The target is the divalent-cation tolerance protein CutA from Methanosarcinales.

Target sequence: MIGVVYITAGSMENASEIARELVARRLAACINMFPIFSIYRWNEQVEEQNEIALLVKTDSSRLDEIIEAVRFLHTYDLPAIEFWEVKGEQEYLDWVHVNSS

Starting minibinder sequence: GLREALEEYVDAAVRNAREKGESTEEIREEGRELIEQIAQADPGDVEALRRLVKRYYQRAKEKVANKEEFRAKGFRVLDAIKAQ

Backbone model:
């Protein structure tokens, strides 16, 4: 099924390394990246960080490979990696499938 | 196998650090330590093995000219860990 993998990275450099690798390996058809502000609990403290969000357009059949690659490349030991299915225009979804296969 | 993949991974890091004009002493030392740690580890503790491989990449990548080659060797190590 076609969907989005949502990833957050601590820097543009790390986000770009991840994005380039995923697209180069055809694990993702397209990746959108944008700055975000994150507030979260870490080591019993509330942290605030400027981060980069990645929206990875892919087929769910590639999810395990994406998780493995992201966990290797990501600077965090426990990166956020989430998937959700999308509905959309069928020609676009077909394009995503072709380019993530 | 896994030992061969590890040697290629460390060799890639050393070669690409030398190409960038960096000292290779730390990369060689850490690579030897990586290989020894993996050889002595529980092969069933896949996550522990993966963390060792990742740590080496993350520590060495800033000294490497060709990160693509180095990453590719790292992924081959991960494949070899899964295959054992």
């Amino acid at each position: 099924m076609i969907g989005v993998v949502y990833i957050t990275a601590g820097s543009m450099e790390n986000a770009s390394e991840i994005a380039r690798e995923l697209v180069a390996r055809r694990l993702a058809a397209c990746i959108n990246m944008f700055p975000i502000f994150s507030i979260y609990r870490w080591n019993e403290q509330v942290e605030e960080q400027n981060e980069i969000a990645l929206l990875v357009k892919t087929d769910s059949s590639r999810l395990d490979e994406i998780i493995e690659a992201v966990r290797f490349l990501h600077t965090y030991d426990l990166p956020a990696i989430e998937f959700w299915e999308v509905k959309g225009e069928q020609e676009y979804l077909d394009w995503v499938h072709v380019n993530s296969s | 196998g896994l030992r061969e993949a590890l040697e290629e991974y460390v060799d890639a890091a050393v070669r690409n650090a030398r190409e960038k004009g960096e000292s290779t002493e730390e990369i060689r030392e850490e690579g030897r330590e990586l290989i020894e740690q993996i050889a002595q580890a529980d092969p069933g503790d896949v996550e522990a093995l993966r963390r060792l491989v990742k740590r080496y990449y993350q520590r060495a990548k800033e000294k490497v000219a060709n990160k693509e080659e180095f990453r590719a060797k790292g992924f081959r190590v991960l494949d070899a860990i899964k295959a054992q």

All structures and binding effects described here come from computation, not from measurement.

What does Y9F + E47Y do to the starting design? Binder Tyr9 in helix 1 only grazes target Phe72, while Glu47 in helix 3 forms a salt bridge with target Arg71.

Result: Predicted binding is improved, and this variant becomes the parent, the design on which further substitutions are made. Tyr47 lies against target Arg71, and Phe9 has no lasting contact. Two like-charge pairings also disappear, binder Arg50 with target Arg71 and binder Asp79 with target Glu68. Less repulsion may help, but neither substitution can be credited alone.

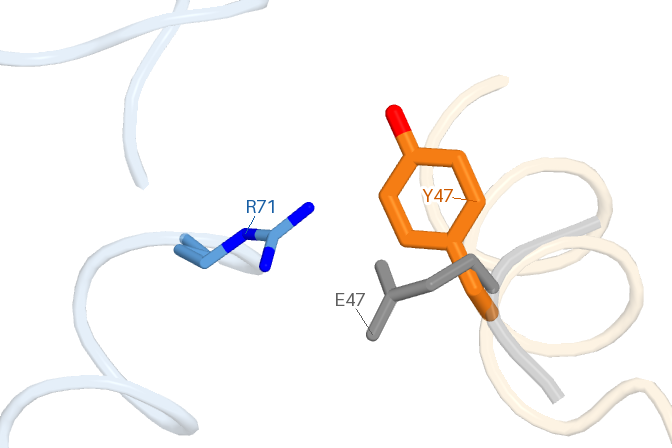
E47Y beside target Arg71, with the old side chain gray, the new one orange and the target blue. The close-ups each come from a single predicted structure, whose polar contacts are dashed; the text counts only contacts that most of the models share.

How does Y57M + K61N fare? In binder helix 3, Tyr57 hydrogen-bonds to target Glu17 and rests on target Phe72 and Leu73, while Lys61 forms a salt bridge with the same glutamate.

Result: Computed binding drops sharply, and the parent stays. No reliable bound arrangement emerges, plausibly because an aromatic ring and two partners of Glu17 are removed together.

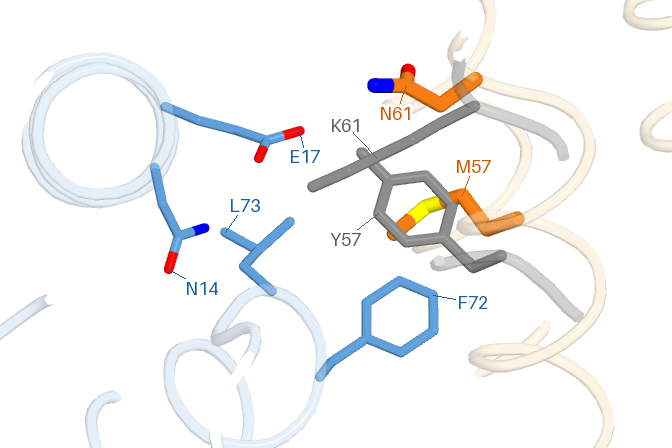
Y57M + K61N with target Asn14, Glu17, Phe72 and Leu73.

What happens with L78P, which replaces a leucine in binder helix 4 that leans on target Phe72?

Result: The variant is predicted to bind far worse and is dropped. Its placement on the target is uncertain. Proline lacks a backbone amide hydrogen and probably disrupts the helix.

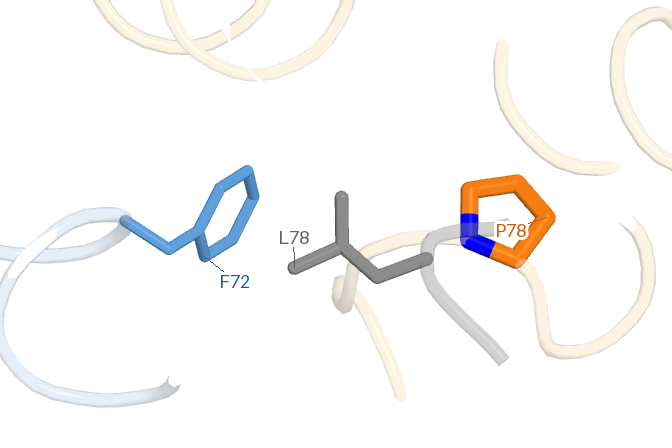
L78P overlaid on the parent's pose, with target Phe72.

What about K54R + G74A? Binder Lys54 in helix 3 hydrogen-bonds to the target backbone at Arg71, His74 and Tyr76 and lies against target Arg71 and Phe72. Binder Gly74 in helix 4 just brushes Phe72.

Result: Predicted binding is reduced, so neither substitution is kept. Arg54 gains a salt bridge to target Asp77, but trades the Tyr76 backbone bond for one to Phe72 and stops packing against target Arg71. Ala74 presses on Phe72. Elsewhere, binder Arg50 swaps its salt bridge with target Glu68 for a backbone bond, and binder Arg71 loses its bridge to target Glu17. Either larger side chain may shift the fit.

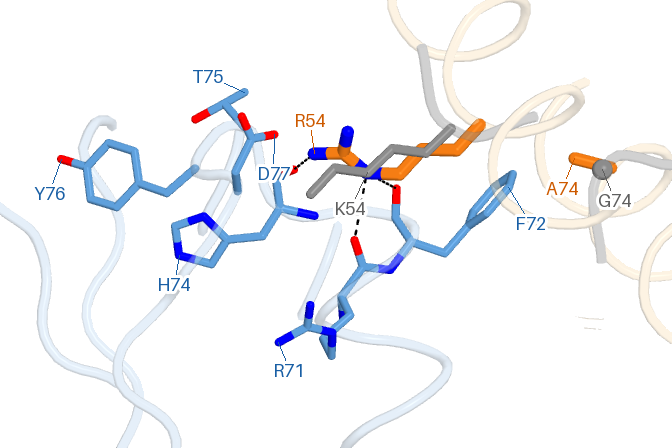
K54R + G74A with target Arg71, Phe72 and His74 through Asp77.

Does R50M make a difference? Arg50 in binder helix 3 lies along target Glu68 and pairs with its charge.

Result: Predicted binding is essentially unchanged, and the parent is retained. Met50 hardly reaches Glu68, which now packs against binder Lys82 and has the like-charged binder Asp79 nearby. Binder Arg71 loses its packing with target Glu21. The salt bridge from position 50 appears dispensable.

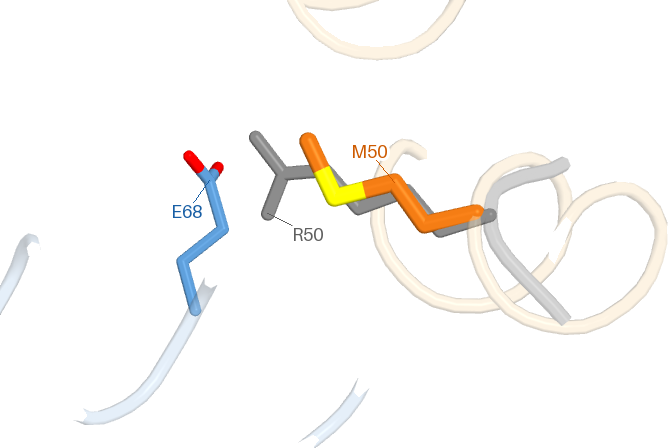
R50M next to target Glu68.

What follows from Y47E + E62R? In binder helix 3, Tyr47 rests against target Arg71, and Glu62 sits near the similarly charged target Glu13.

Result: Computed binding stays about level, leaving the parent in place. Glu47 restores the original salt bridge, and Arg62 makes no persistent contact. Target Arg71 seems to accept either partner, although the two substitutions could be offsetting each other.

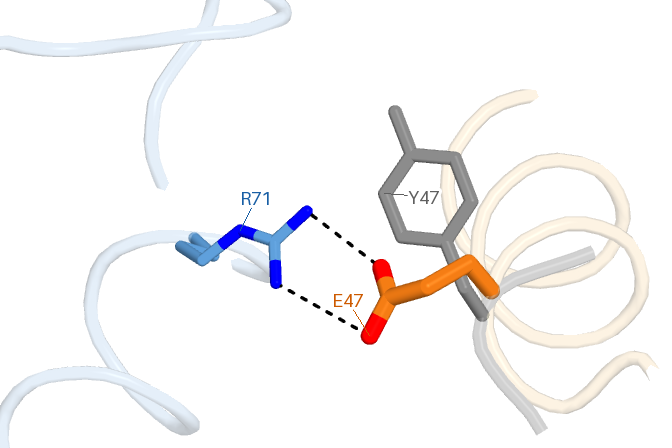
Y47E next to target Arg71.

How does the binder respond to R50F + K73L? Its Arg50 has packing and a salt bridge with target Glu68, while its Lys73 in helix 4 has no regular target contact.

Result: The variant is expected to bind about as well as the parent and is not adopted. Phe50 still lies against Glu68, and Leu73 stays off the target. Again, position 50 does not seem to need a charge.

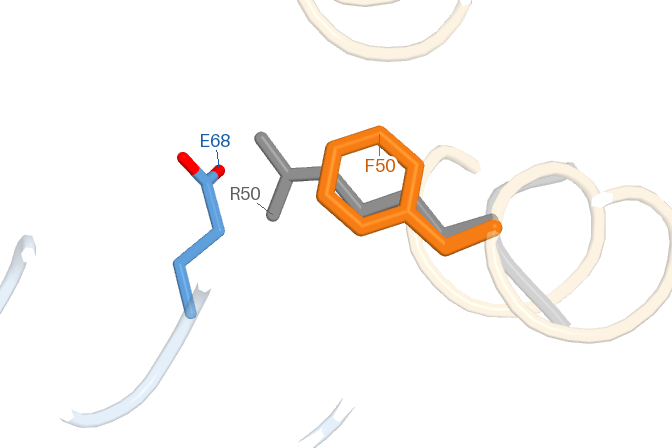
R50F beside target Glu68.

What comes of E19A + R55K? Neither binder residue, Glu19 in a loop or Arg55 in helix 3, consistently touches the target.

Result: Predicted binding is much the same, and the parent stands. Ala19 and Lys55 also stay clear of the target, which probably explains the lack of effect.

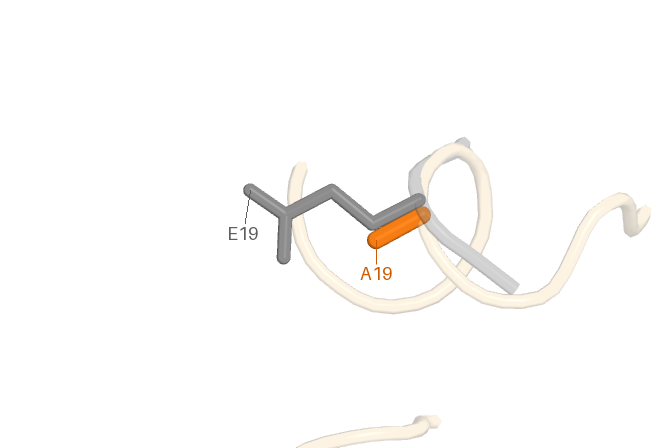
E19A, with no target residue near enough to draw.

What is the effect of Y47L + K54R? Binder Tyr47 lies against target Arg71, and binder Lys54 touches target Arg71 and Phe72 while bonding to the nearby backbone.

Result: This pair is predicted to weaken binding and is set aside. Leu47 loses steady contact with the target. Arg54 keeps the backbone bonds, adds one to target Thr75 and forms a salt bridge with target Asp77, yet again gives up packing against target Arg71. Lysine may fit this site better, although K54R has not been tested alone.

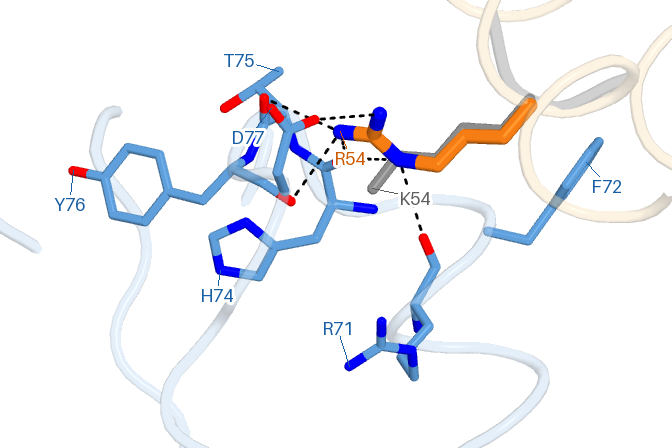
K54R with target Arg71, Phe72 and His74 through Asp77.

How does F75Y + L78F play out in binder helix 4? Phe75 nestles among target Glu21, Arg25, Ala69, Phe72 and Leu73, and Leu78 touches target Phe72.

Result: Computed binding goes down, and the parent is kept. Tyr75 hydrogen-bonds to Glu21 but leaves Leu73, while Phe78 contacts target Arg71 and Phe72. Binder Phe9 now reaches Phe72, but binder Val53 loses its packing there and binder Gln58 its bond to that residue's backbone. Binder Asp79 also approaches the like-charged target Glu68. The added bulk may unsettle the fit around Phe72.

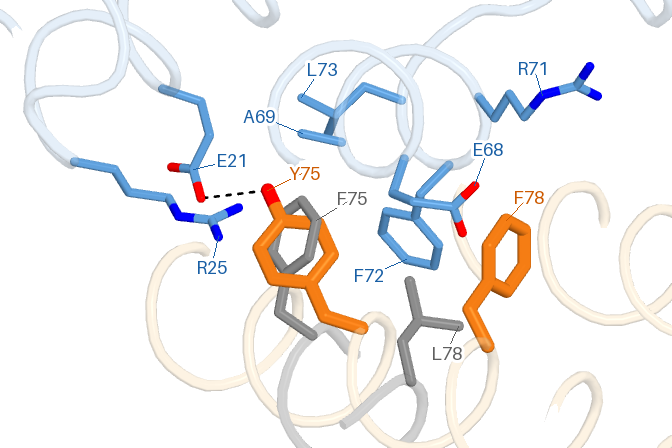
F75Y + L78F with target Glu21, Arg25, Glu68, Ala69, Arg71, Phe72 and Leu73.

What does K61H do, given that binder Lys61 forms a salt bridge with target Glu17?

Result: The variant is expected to be a weaker binder and is discarded. His61 touches and hydrogen-bonds to Glu17, but a shorter, mostly neutral side chain probably cannot replace the charge pairing.

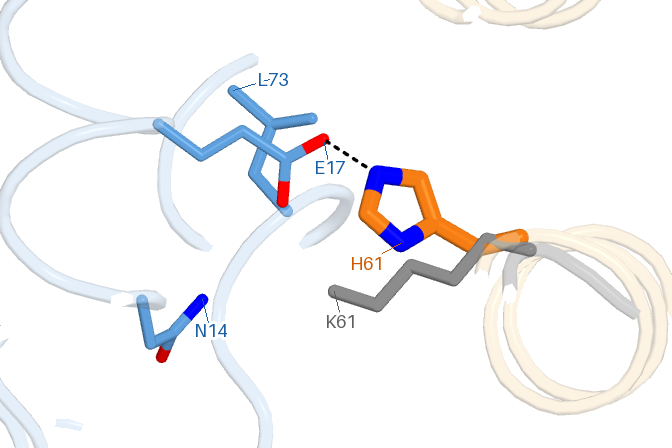
K61H with target Asn14, Glu17 and Leu73.

What happens with G74Y, where the binder's glycine makes only glancing contact with target Phe72?

Result: Predicted binding is greatly reduced, so glycine stays. The complex cannot be modelled with confidence. There is probably no room for a large ring so close to Phe72.

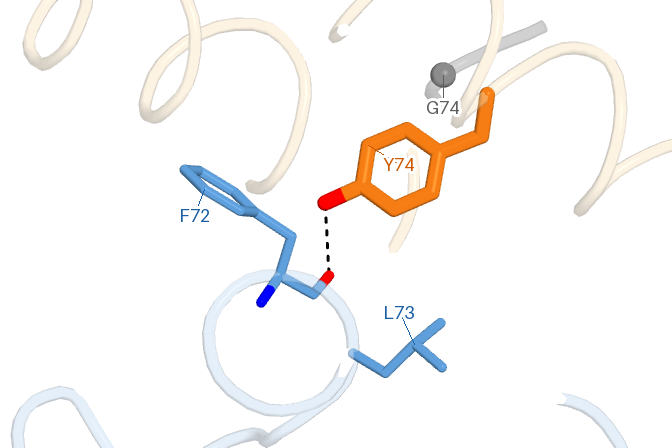
G74Y with target Phe72 and Leu73.

How does V53A fare? Val53 in binder helix 3 sits against target Phe72.

Result: Computed binding goes up, and the variant becomes the parent. Ala53 only skims Phe72, so added contact is not the explanation. A smaller side chain may let the ring settle more comfortably among its other binder neighbours.

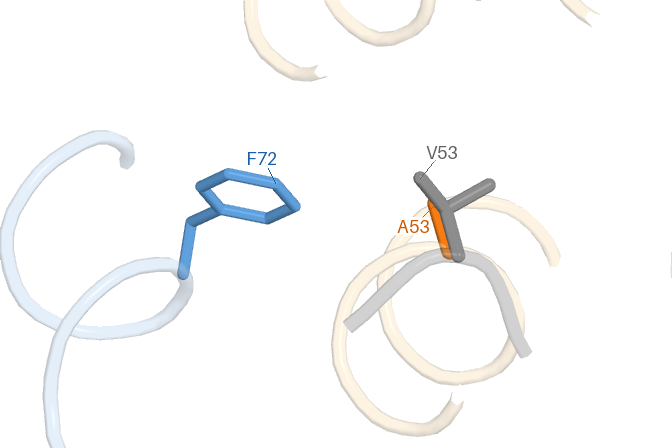
V53A beside target Phe72.

What about R51H + A53L? In binder helix 3, Arg51 lightly brushes target Asp77, as Ala53 does target Phe72.

Result: The variant is predicted to bind worse and is not kept. His51 remains marginal to Asp77, while Leu53 presses against Phe72. Binder Tyr47 loses a hydrogen bond to target Arg71, and binder Lys67 loses a salt bridge to target Glu13. Crowding at position 53 would agree with the V53A result, though R51H may contribute.

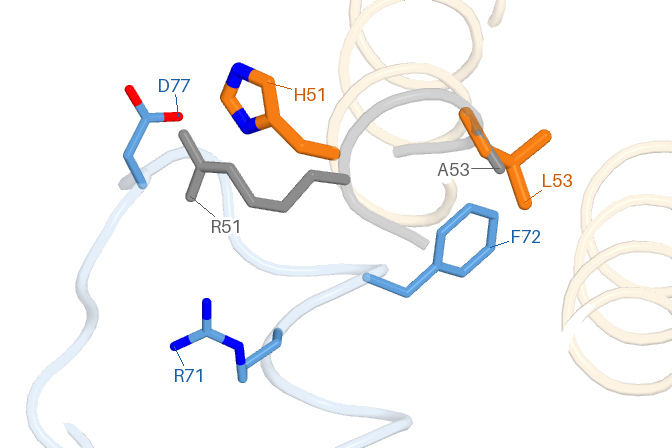
R51H + A53L with target Arg71, Phe72 and Asp77.

What comes of T24L + R76E? Neither binder residue, Thr24 in helix 2 or Arg76 in helix 4, has a lasting target contact.

Result: The pair is predicted to strengthen binding, and both substitutions pass into the new parent. Leu24 and Glu76 do not engage the target either, so the contacts leave this gain unexplained.

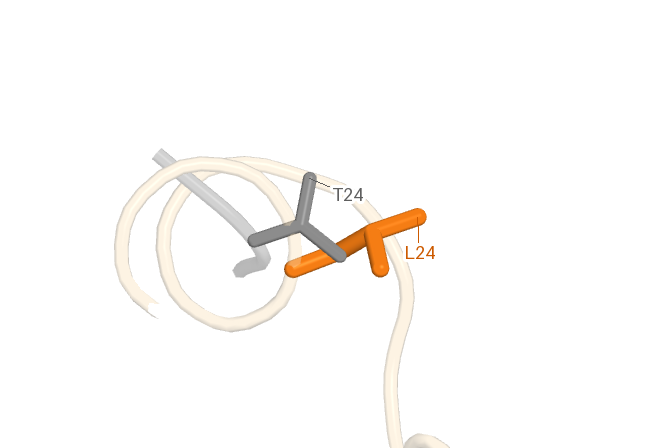
T24L, with no target residue near enough to draw.

What is the effect of L78Q? In the current parent, binder Leu78 lies against target Glu68 and Phe72.

Result: Predicted binding is reduced, and leucine is retained. Gln78 still meets Phe72 but no longer packs against Glu68. A polar amide is probably a poorer neighbour for the aromatic ring.

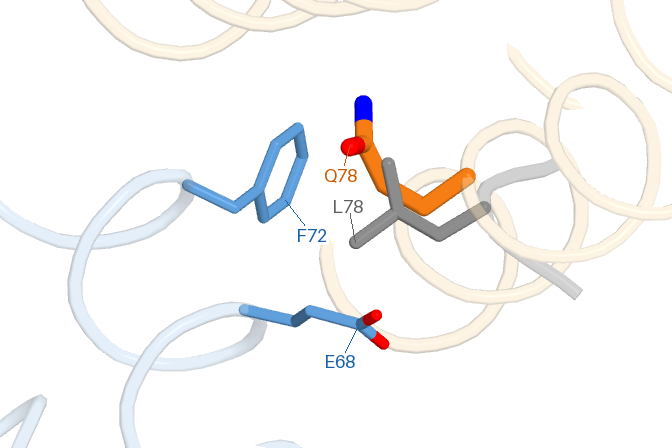
L78Q with target Glu68 and Phe72.

How does the binder respond to K54A + K61E? Its Lys54 bonds to the target backbone at Arg71, His74 and Tyr76 and touches target Arg71 and Phe72, while its Lys61 pairs with target Glu17.

Result: The variant is expected to be a far weaker binder, and the parent stays. No dependable bound structure is found. Alanine cannot make lysine's hydrogen bonds, and Glu61 would likely repel Glu17, but their shares of the loss cannot be separated.

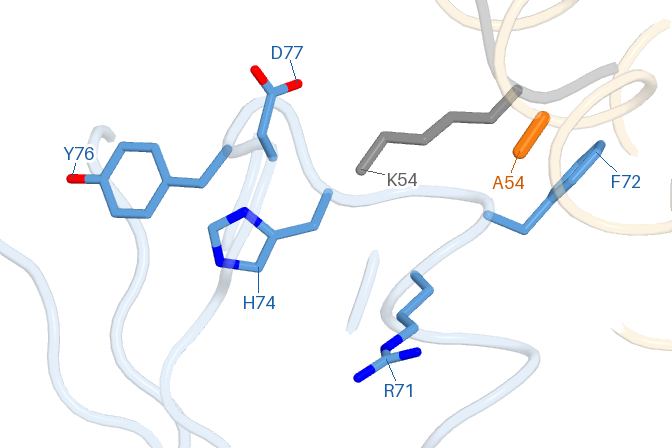
K54A with target Arg71, Phe72, His74, Tyr76 and Asp77.

Which design is best overall? It carries Y9F + T24L + E47Y + V53A + R76E and is predicted to bind far better than the start, with a confidently modelled interface.

Final sequence: GLREALEEFVDAAVRNAREKGESLEEIREEGRELIEQIAQADPGDVYALRRLAKRYYQRAKEKVANKEEFRAKGFEVLDAIKAQ

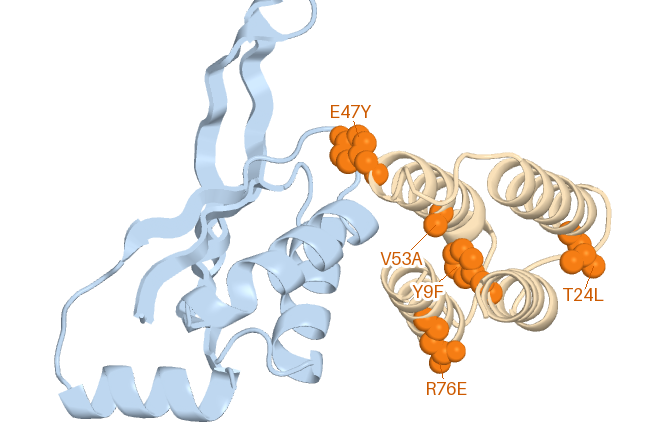
The final complex, with the target pale blue, the binder pale orange and side chains that differ from the start as orange spheres.

What does this target want from a binder? The predictions favor a close-fitting hydrophobic surface on binder helices 3 and 4 around target Phe72 and Leu73. Aromatic Tyr57 and Phe75 and aliphatic Leu78 supply it, while the small binder residues Ala53 and Gly74 appear to leave room for the target's ring.

Around that core, they favor lysine at binder position 54, which joins binder Gln58 in hydrogen-bonding to the target backbone where a helix gives way to a loop. They also favor a positive charge at binder position 61, facing target Glu17. Binder Arg71 pairs with target Glu17 and Glu21, and binder Lys82 with target Glu68, though these two and Gln58 are untested. Binder positions 47 and 50 appear more tolerant.

The predictions argue against bulky side chains at binder positions 53 and 74, proline or glutamine at 78, enlarging 75 and 78 together, and replacing Lys54 or Lys61, even when the replacement adds contacts.